The target is a bacterial transcriptional regulator.

Target sequence: MPVRNNLIGLLEKKGKSLYWLAQETGISYPTLHKISKNETDSIKFSILELICKVLECRLEEFLEIKE

Starting antibody Fv, with VH and VL each numbered sequentially: VH: QVQLVQSGAEVKKPGSSVKVSCKASGYTPDYEAIHWVRQAPGQGLEWMGVIVIEFGDTDYNQRFKGRVTITADESTSTAYMELSSLRSEDTAVYYCARPDFGLSGPDYWGQGTLVTVSS VL: DIVMTQTPLSLSVTPGQPASISCRSSRSLLNRLGNELLHWYLQKPGQSPQLLIYKASNRFIGVPDRFSGSGSGTDFTLKISRVEAEDVGVYYCSQTVDDAITFGQGTKLEIK

Here is the predicted structure of the unmutated complex.
Amino acid sequence: MPVRNNLIGLLEKKGKSLYWLAQETGISYPTLHKISKNETDSIKFSILELICKVLECRLEEFLEIKE
Amino acid sequence: QVQLVQSGAEVKKPGSSVKVSCKASGYTPDYEAIHWVRQAPGQGLEWMGVIVIEFGDTDYNQRFKGRVTITADESTSTAYMELSSLRSEDTAVYYCARPDFGLSGPDYWGQGTLVTVSS
Amino acid sequence: DIVMTQTPLSLSVTPGQPASISCRSSRSLLNRLGNELLHWYLQKPGQSPQLLIYKASNRFIGVPDRFSGSGSGTDFTLKISRVEAEDVGVYYCSQTVDDAITFGQGTKLEIK
């Protein structure tokens, strides 16, 4: 079952851009761009922590398993 | 070592459009972002928007919504800002600027492009 | 938008004397990672703005050590320990906490 993320949905809910997130987290823009397109098969725990901390979201709001 | 070189000054009539270019040269990162900031005569700095050149992703100051379009040509490392429906209040120097990685907002600025709107 | 308020708007200083510029923001500029996203620029006459201080207190490369920044939350200060003729221009604070970058009104520094 594919695991997907809701990064774009969370950014839209907060009225924020992907560029803003890159600036806030220090994560490289290319890395965030790949994540936003669900083009990765893994995400480092450190990256997960930064994203969820800055977006003030729970992990289950960020990641889901598609059936 | 980074240089941002902007197109030359322009004189425009009300109701027309202007397109200012900003070419990055020297060492640039793979995902360079270019900000646009303007300054009316005797006034302060006003942020207009940003583009991430490689991806074409933009974010705009809502005060310019509908009148500003920022584009880029990755192959030439050039960003463009187009402002439409010009008014006399749009007379200003328009700057492009580049943020440094992880430091914060714009840290390298172009020389500025004067746009004069007069009838 | 986050409103940035500078005081004073104009400052006239005898060479060799200190100068101090205040910047207040309408919201805290501390991000969730602990960085104060407040920056200082100098625009010398006829020139583009140049970065002096980033993240409240860090001098940008090439900036003399007579420039220092301090403050946190909503209150920030730029200090020049001994003003020199080359320091003439307009000083701006700015914030990068929000989507839109906003700037203070500017503080014009002159030599008397």

All structures and binding outcomes here are computed predictions, with no experimental measurements behind them.

## Variant 1: VH V52I + VL N31Y

In this model, VH V52I + VL N31Y appears to leave the antibody worse at binding than the starting design. Originally, VH Val52 in CDR-H2 rests against target Tyr19 and Tyr29, while VL Asn31 in CDR-L1 grazes target Glu24. Both swaps add bulk, but the variant has no reliable pose, so its contacts cannot explain the loss. The starting design remains the running best.

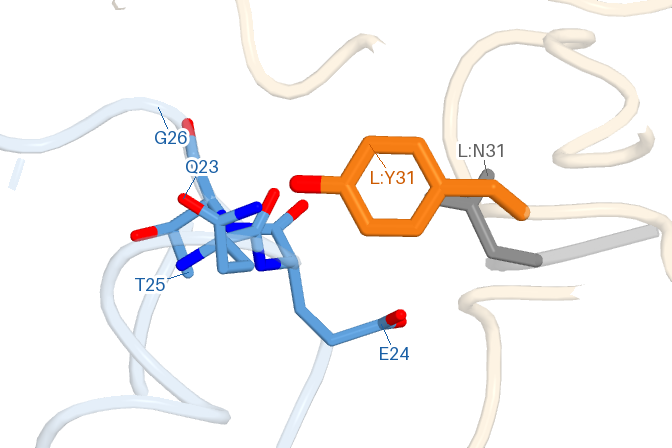
VL N31Y, overlaid on the earlier pose near target Gln23, Glu24, Thr25 and Gly26, with the old side chain gray, the new one orange and target residues blue. These views use one predicted model apiece and draw its polar contacts as dashes; only those that persist from model to model count as bonds in the text.

## Variant 2: VH Y31F + VH S104R

For VH Y31F + VH S104R, predicted binding is roughly at parity with the running best. VH Tyr31 in CDR-H1 lies against target Tyr29 and Pro30, whereas phenylalanine, lacking only the hydroxyl, makes no lasting contact. In CDR-H3, VH Ser104 hardly reaches target Gln23, but the longer arginine leans on it and hydrogen-bonds to its backbone. The loss and gain may cancel, and neither swap is kept.

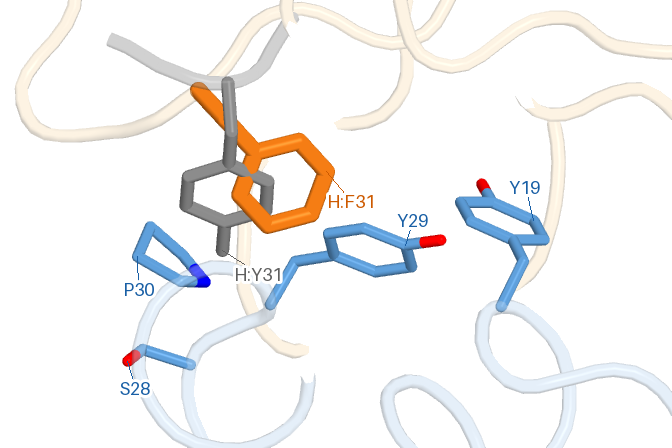
VH Y31F near target Tyr19, Tyr29 and Pro30.

## Variant 3: VH V52I + VL L37V

When VH V52I + VL L37V is modeled, the stability of the complex is essentially unaffected. VH Ile52 touches target Tyr19 and Tyr29 just as valine does, and shortening VL Leu37 removes only a glancing contact with target Glu24. Both conservative swaps seem tolerated, but neither is carried forward.

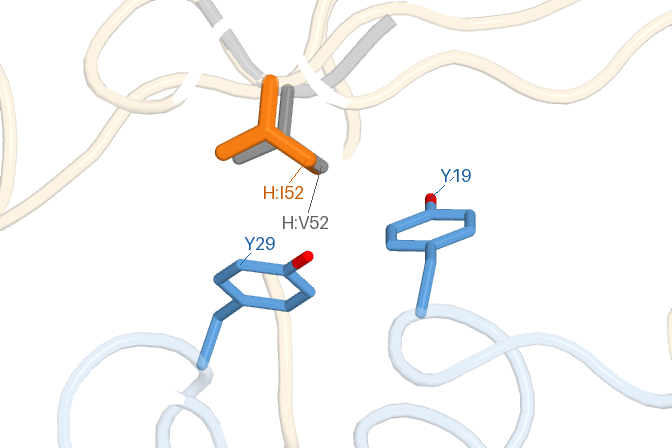
VH V52I beside target Tyr19 and Tyr29.

## Variant 4: VH F55Y + VL R32A

With VH F55Y + VL R32A, the antibody is predicted to bind more tightly. VH Tyr55 in CDR-H2 preserves the aromatic packing against target Tyr29, Pro30 and His33. In CDR-L1, VL Ala32 still touches target Val54 but gives up the arginine's salt bridge to target Glu56. Exposed salt bridges often contribute little because water competes for both charges, which may apply here. Either swap could be responsible, and both enter the running best.

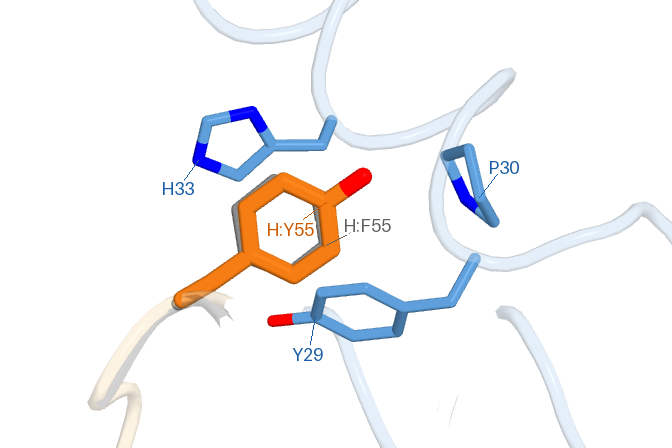
VH F55Y beside target Tyr29, Pro30 and His33.

## Variant 5: VL L33I + VL D99T

Owing to VL L33I + VL D99T, the modeled complex strengthens. VL Leu33 contacts target Leu50 and Val54, while isoleucine, branched nearer the backbone, contacts target Thr25 and Leu50. In CDR-L3, the swap to VL Thr99 trades packing against target Lys16 and Trp20 for a hydrogen bond to target Ser17.

Neighbors adjust too. The VL Ala32 backbone gains hydrogen bonds to target Glu24, and VL Asn31 switches its hydrogen bond from that residue to the backbone of target Gln23. A better-seated CDR-L1 may outweigh the losses, which include the VL Val97 backbone bond to target Trp20. Both swaps are kept.

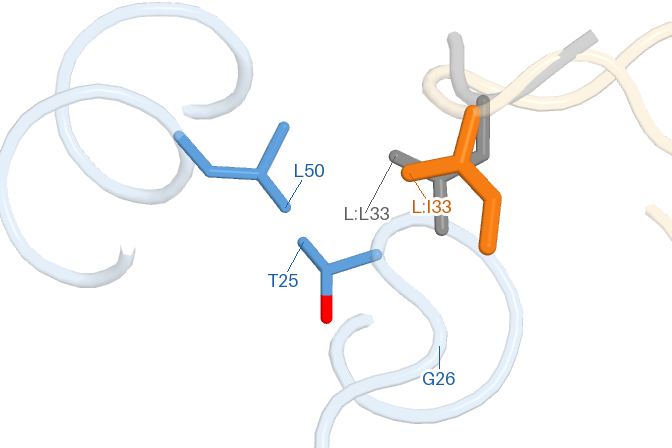
VL L33I near target Thr25, Gly26 and Leu50, with the old binder overlaid on the new pose.

## Variant 6: VH Y55W + VL D98Y

In this model, VH Y55W + VL D98Y appears to make the antibody a poorer binder. VH Trp55 keeps the tyrosine's contacts with target Tyr29 and His33 and also reaches target Pro30. VL Tyr98, however, forfeits the aspartate's salt bridge to target Lys16 and finds no stable replacement. That lost charge pair is a plausible cause, though the larger VH ring may also matter. Both swaps are dropped.

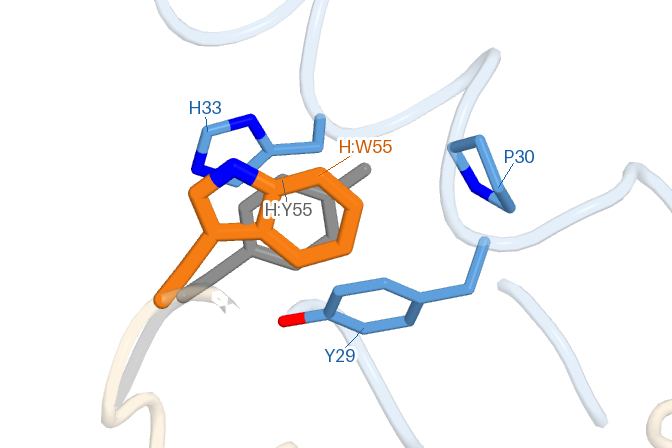
VH Y55W beside target Tyr29, Pro30 and His33.

## Variant 7: VH Y31E + VH D59L

For VH Y31E + VH D59L, the computed result is a loss of binding relative to the running best. VH Glu31 still touches target Pro30 but loses target Tyr29. VH Leu59 sits against target Ser17 and Tyr19, yet cannot reproduce the aspartate's hydrogen bond to that serine. The added nonpolar contact probably fails to repay the missing ring and hydrogen bond, and the running best stands.

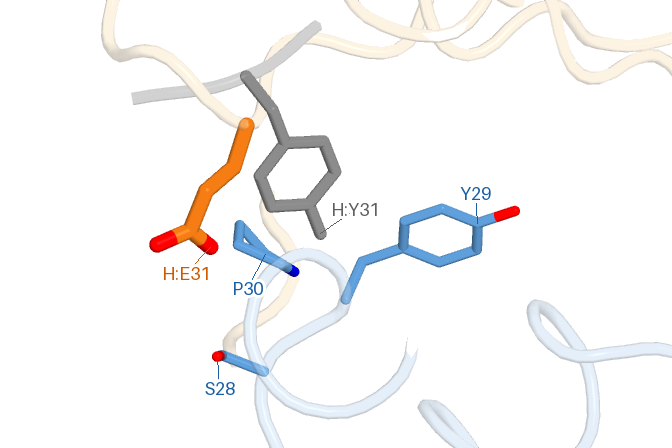
VH Y31E near target Ser28, Tyr29 and Pro30.

## Variant 8: VH Y55Q + VL A32R + VL T96M

When VH Y55Q + VL A32R + VL T96M is modeled, the complex is greatly destabilized. VH Gln55 hydrogen-bonds to target Tyr29 instead of packing against it and target His33. VL Arg32 recovers the salt bridge to target Glu56 but loses the alanine's backbone bonds to target Glu24. VL Met96 presses on target Tyr19 and Gln23, where threonine only brushes the latter.

The pose shifts, and VH Asp57 loses its hydrogen bond to target Tyr29. The new contacts seem to displace more useful ones, and all three swaps are discarded.

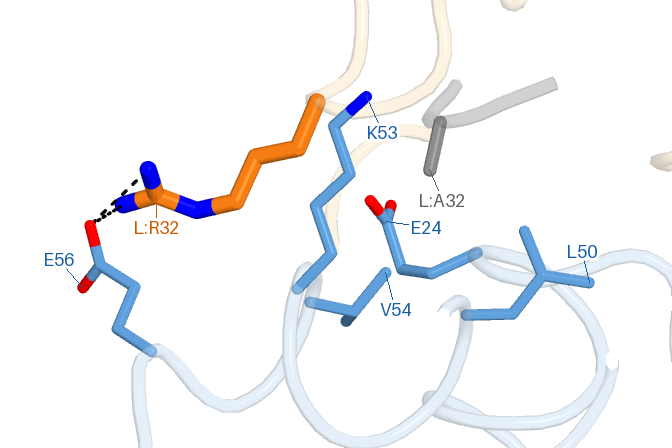
VL A32R near target Glu24, Val54 and Glu56.

## Variant 9: VH V52I + VL A100P

With VH V52I + VL A100P, the antibody is predicted to bind far more tightly. VH Ile52 retains target Tyr29 but leaves target Tyr19, and VL position 100 has no persistent target contact before or after. Elsewhere, VL Asp98 gains packing and a hydrogen bond with target Trp20, and VH Asp59 settles against target Ser17.

Since neither earlier variant containing VH V52I shows a gain, the proline may be helping by restricting CDR-L3 to a favorable shape. It is not tested alone, however, and both swaps join the running best.

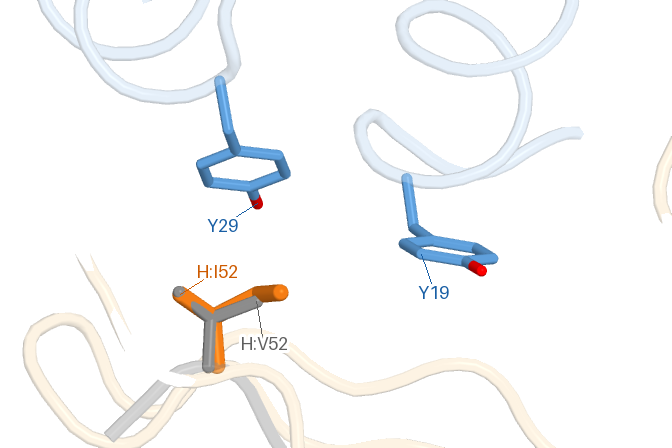
VH V52I with target Tyr19 and Tyr29.

## Variant 10: VH Y55T + VL T99L + VL I101L

Owing to VH Y55T + VL T99L + VL I101L, the predicted complex weakens. The small VH Thr55 keeps target His33 but loses target Tyr29. VL Leu99 contacts target Tyr19, as threonine does in the running best, and VL Leu101 loses the isoleucine's faint touch there. The pose moves, and VH Val50, Asp57 and Asp59 each lose a contact, suggesting a general loosening of CDR-H2. None of the swaps is kept.

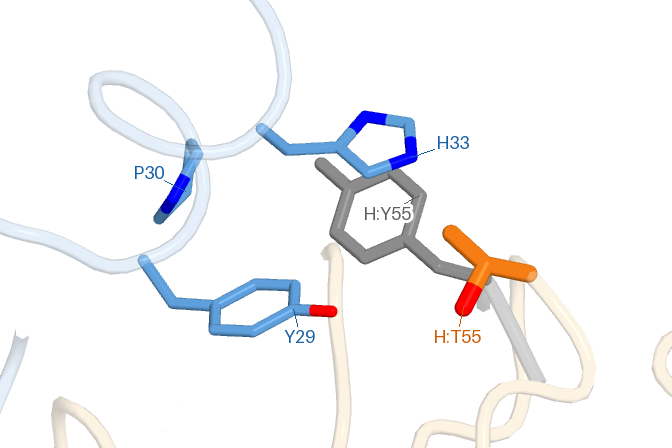
VH Y55T near target Tyr29, Pro30 and His33.

## Variant 11: VH Y55R + VH G102T + VH L103M

In this model, VH Y55R + VH G102T + VH L103M appears to leave binding far worse. VH Arg55 keeps target His33 and hydrogen-bonds to target Ser36, but abandons target Tyr29. In CDR-H3, VH Thr102 loses the glycine's marginal contact with target Gln23, and VH Met103 replaces packing against target Gln23 and Gly26 with a backbone hydrogen bond to that glutamine.

VH Asp57 also stops packing against target Tyr29, and VL Asp98 loses its bond to target Trp20. The damage may therefore have several sources, and the variant is set aside.

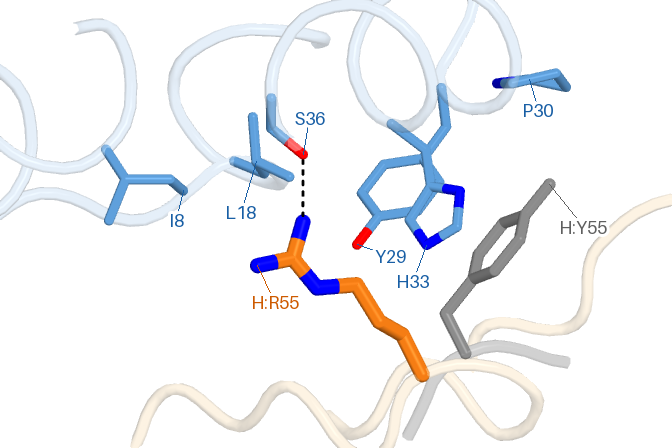
VH Y55R near target Tyr29, His33 and Ser36.

## Variant 12: VH E54Q + VH P99G + VL L29V

For VH E54Q + VH P99G + VL L29V, predicted binding shows a gain over the running best. None of these positions holds a steady target contact before or after. Elsewhere, VH Leu103 stops packing against target Gly26, as does VL Ala32 against target Glu24, so the contacts do not explain the gain. Removing a charge or altering loop flexibility might contribute. All three swaps are carried forward.

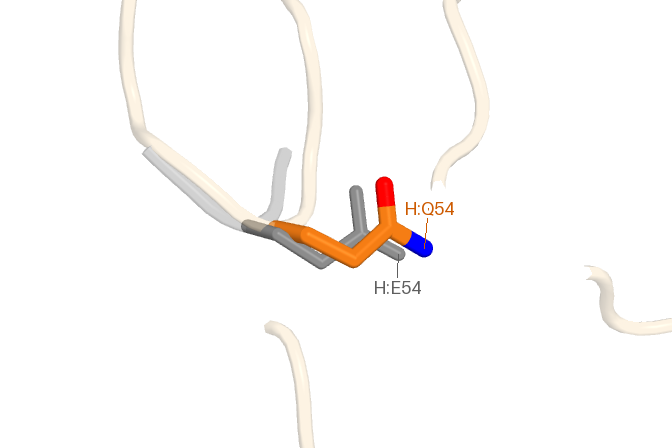
VH E54Q, with no target residue close enough to be drawn.

## Variant 13: VH Y31M + VL I101M

When VH Y31M + VL I101M is modeled, the complex is about as stable as before. VH Met31 keeps target Pro30 but loses target Tyr29, and VL Met101 gives up a slight contact with target Tyr19. A ring at VH position 31 thus seems dispensable, so the loss in variant 7 may owe more to glutamate's charge or to VH D59L. The running best is unchanged.

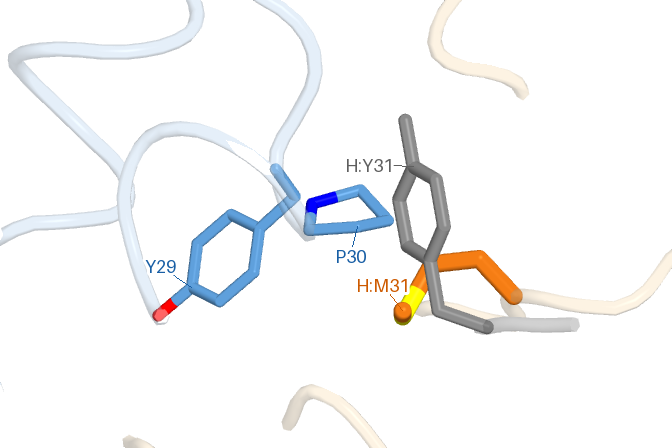
VH Y31M near target Tyr29 and Pro30.

## Variant 14: VH Y55T + VL T99D

With VH Y55T + VL T99D, the antibody is expected to bind more loosely. VH Thr55 touches target His33 and hydrogen-bonds to target Tyr29, but both it and VH Asp57 lose their packing against that tyrosine. The restored VL Asp99 contacts target Trp20 in place of target Tyr19. Extra contacts from CDR-H1 and CDR-L1 apparently do not compensate, and neither swap is kept.

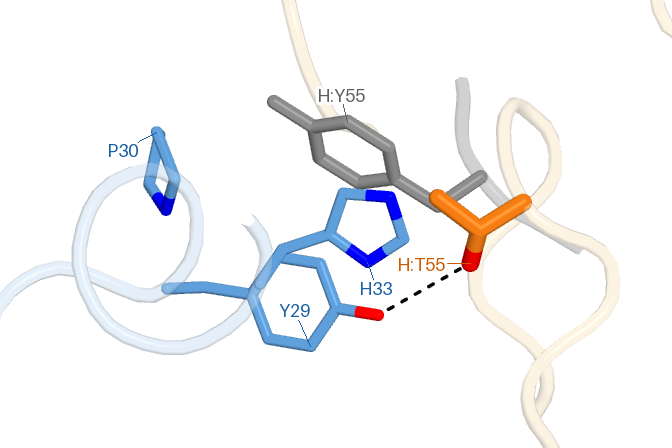
VH Y55T beside target Tyr29, Pro30 and His33.

## Variant 15: VH Y31N + VH I52Y + VL I33F

Owing to VH Y31N + VH I52Y + VL I33F, the computed complex weakens. VH Asn31 retains target Pro30 but loses target Tyr29, while VH Tyr52 adds target Tyr19 to the isoleucine's contact with target Tyr29. VL Phe33 keeps target Thr25 but exchanges target Leu50 for Gly26. Leaving that hydrophobic partner may be costly, although the three effects cannot be separated. The running best stands.

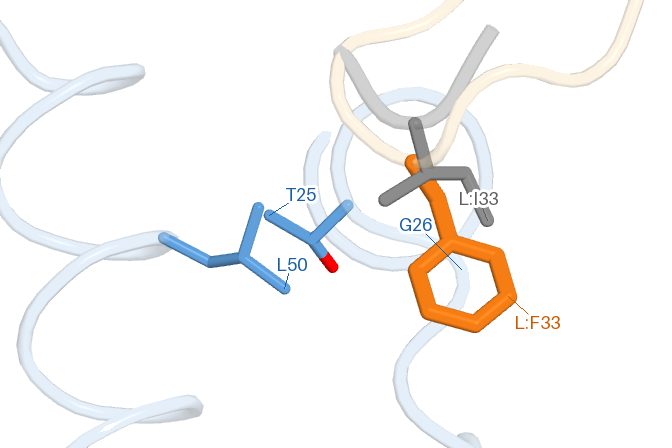
VL I33F near target Thr25, Gly26 and Leu50.

## The final design

The best design overall is variant 12, predicted to bind far better than the start. It carries VH V52I + E54Q + F55Y + P99G and VL L29V + R32A + L33I + D99T + A100P.

Final sequence: VH: QVQLVQSGAEVKKPGSSVKVSCKASGYTPDYEAIHWVRQAPGQGLEWMGVIIIQYGDTDYNQRFKGRVTITADESTSTAYMELSSLRSEDTAVYYCARGDFGLSGPDYWGQGTLVTVSS VL: DIVMTQTPLSLSVTPGQPASISCRSSRSVLNAIGNELLHWYLQKPGQSPQLLIYKASNRFIGVPDRFSGSGSGTDFTLKISRVEAEDVGVYYCSQTVDTPITFGQGTKLEIK

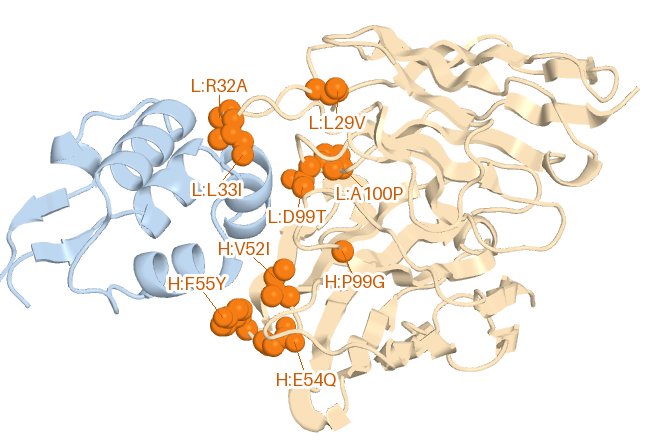
The final complex, with the target pale blue, the binder pale orange and side chains that differ from the start shown as orange spheres.

## What this target wants from a binder

Because swaps always come in groups, preferences at single positions are inferences. On the VH side, the predictions favor packing around two helical target residues, Tyr19 and Tyr29. VH His35 and Val50 cover the first, helped by VL Thr99, while VH Tyr31, Ile52 and Tyr55 surround the second. Small hydrogen-bond acceptors complete the patch, with VH Asp57 bonding to target Tyr29 and VH Asp59 to target Ser17.

On the VL side, the predictions favor a small residue at position 32 whose backbone can bond to target Glu24, and a branched aliphatic one at 33 against target Thr25 and Leu50. They also favor VL Asp98 facing target Lys16 and Trp20, possibly supported by VL Pro100, so positions without direct contacts deserve attention.

The models most consistently disfavor variants that replace the ring at VH position 55 with glutamine, threonine or arginine, even when a new hydrogen bond forms. They also argue for caution about removing VH Asp59 or VL Asp98, or placing bulky side chains at VL positions 31 to 33.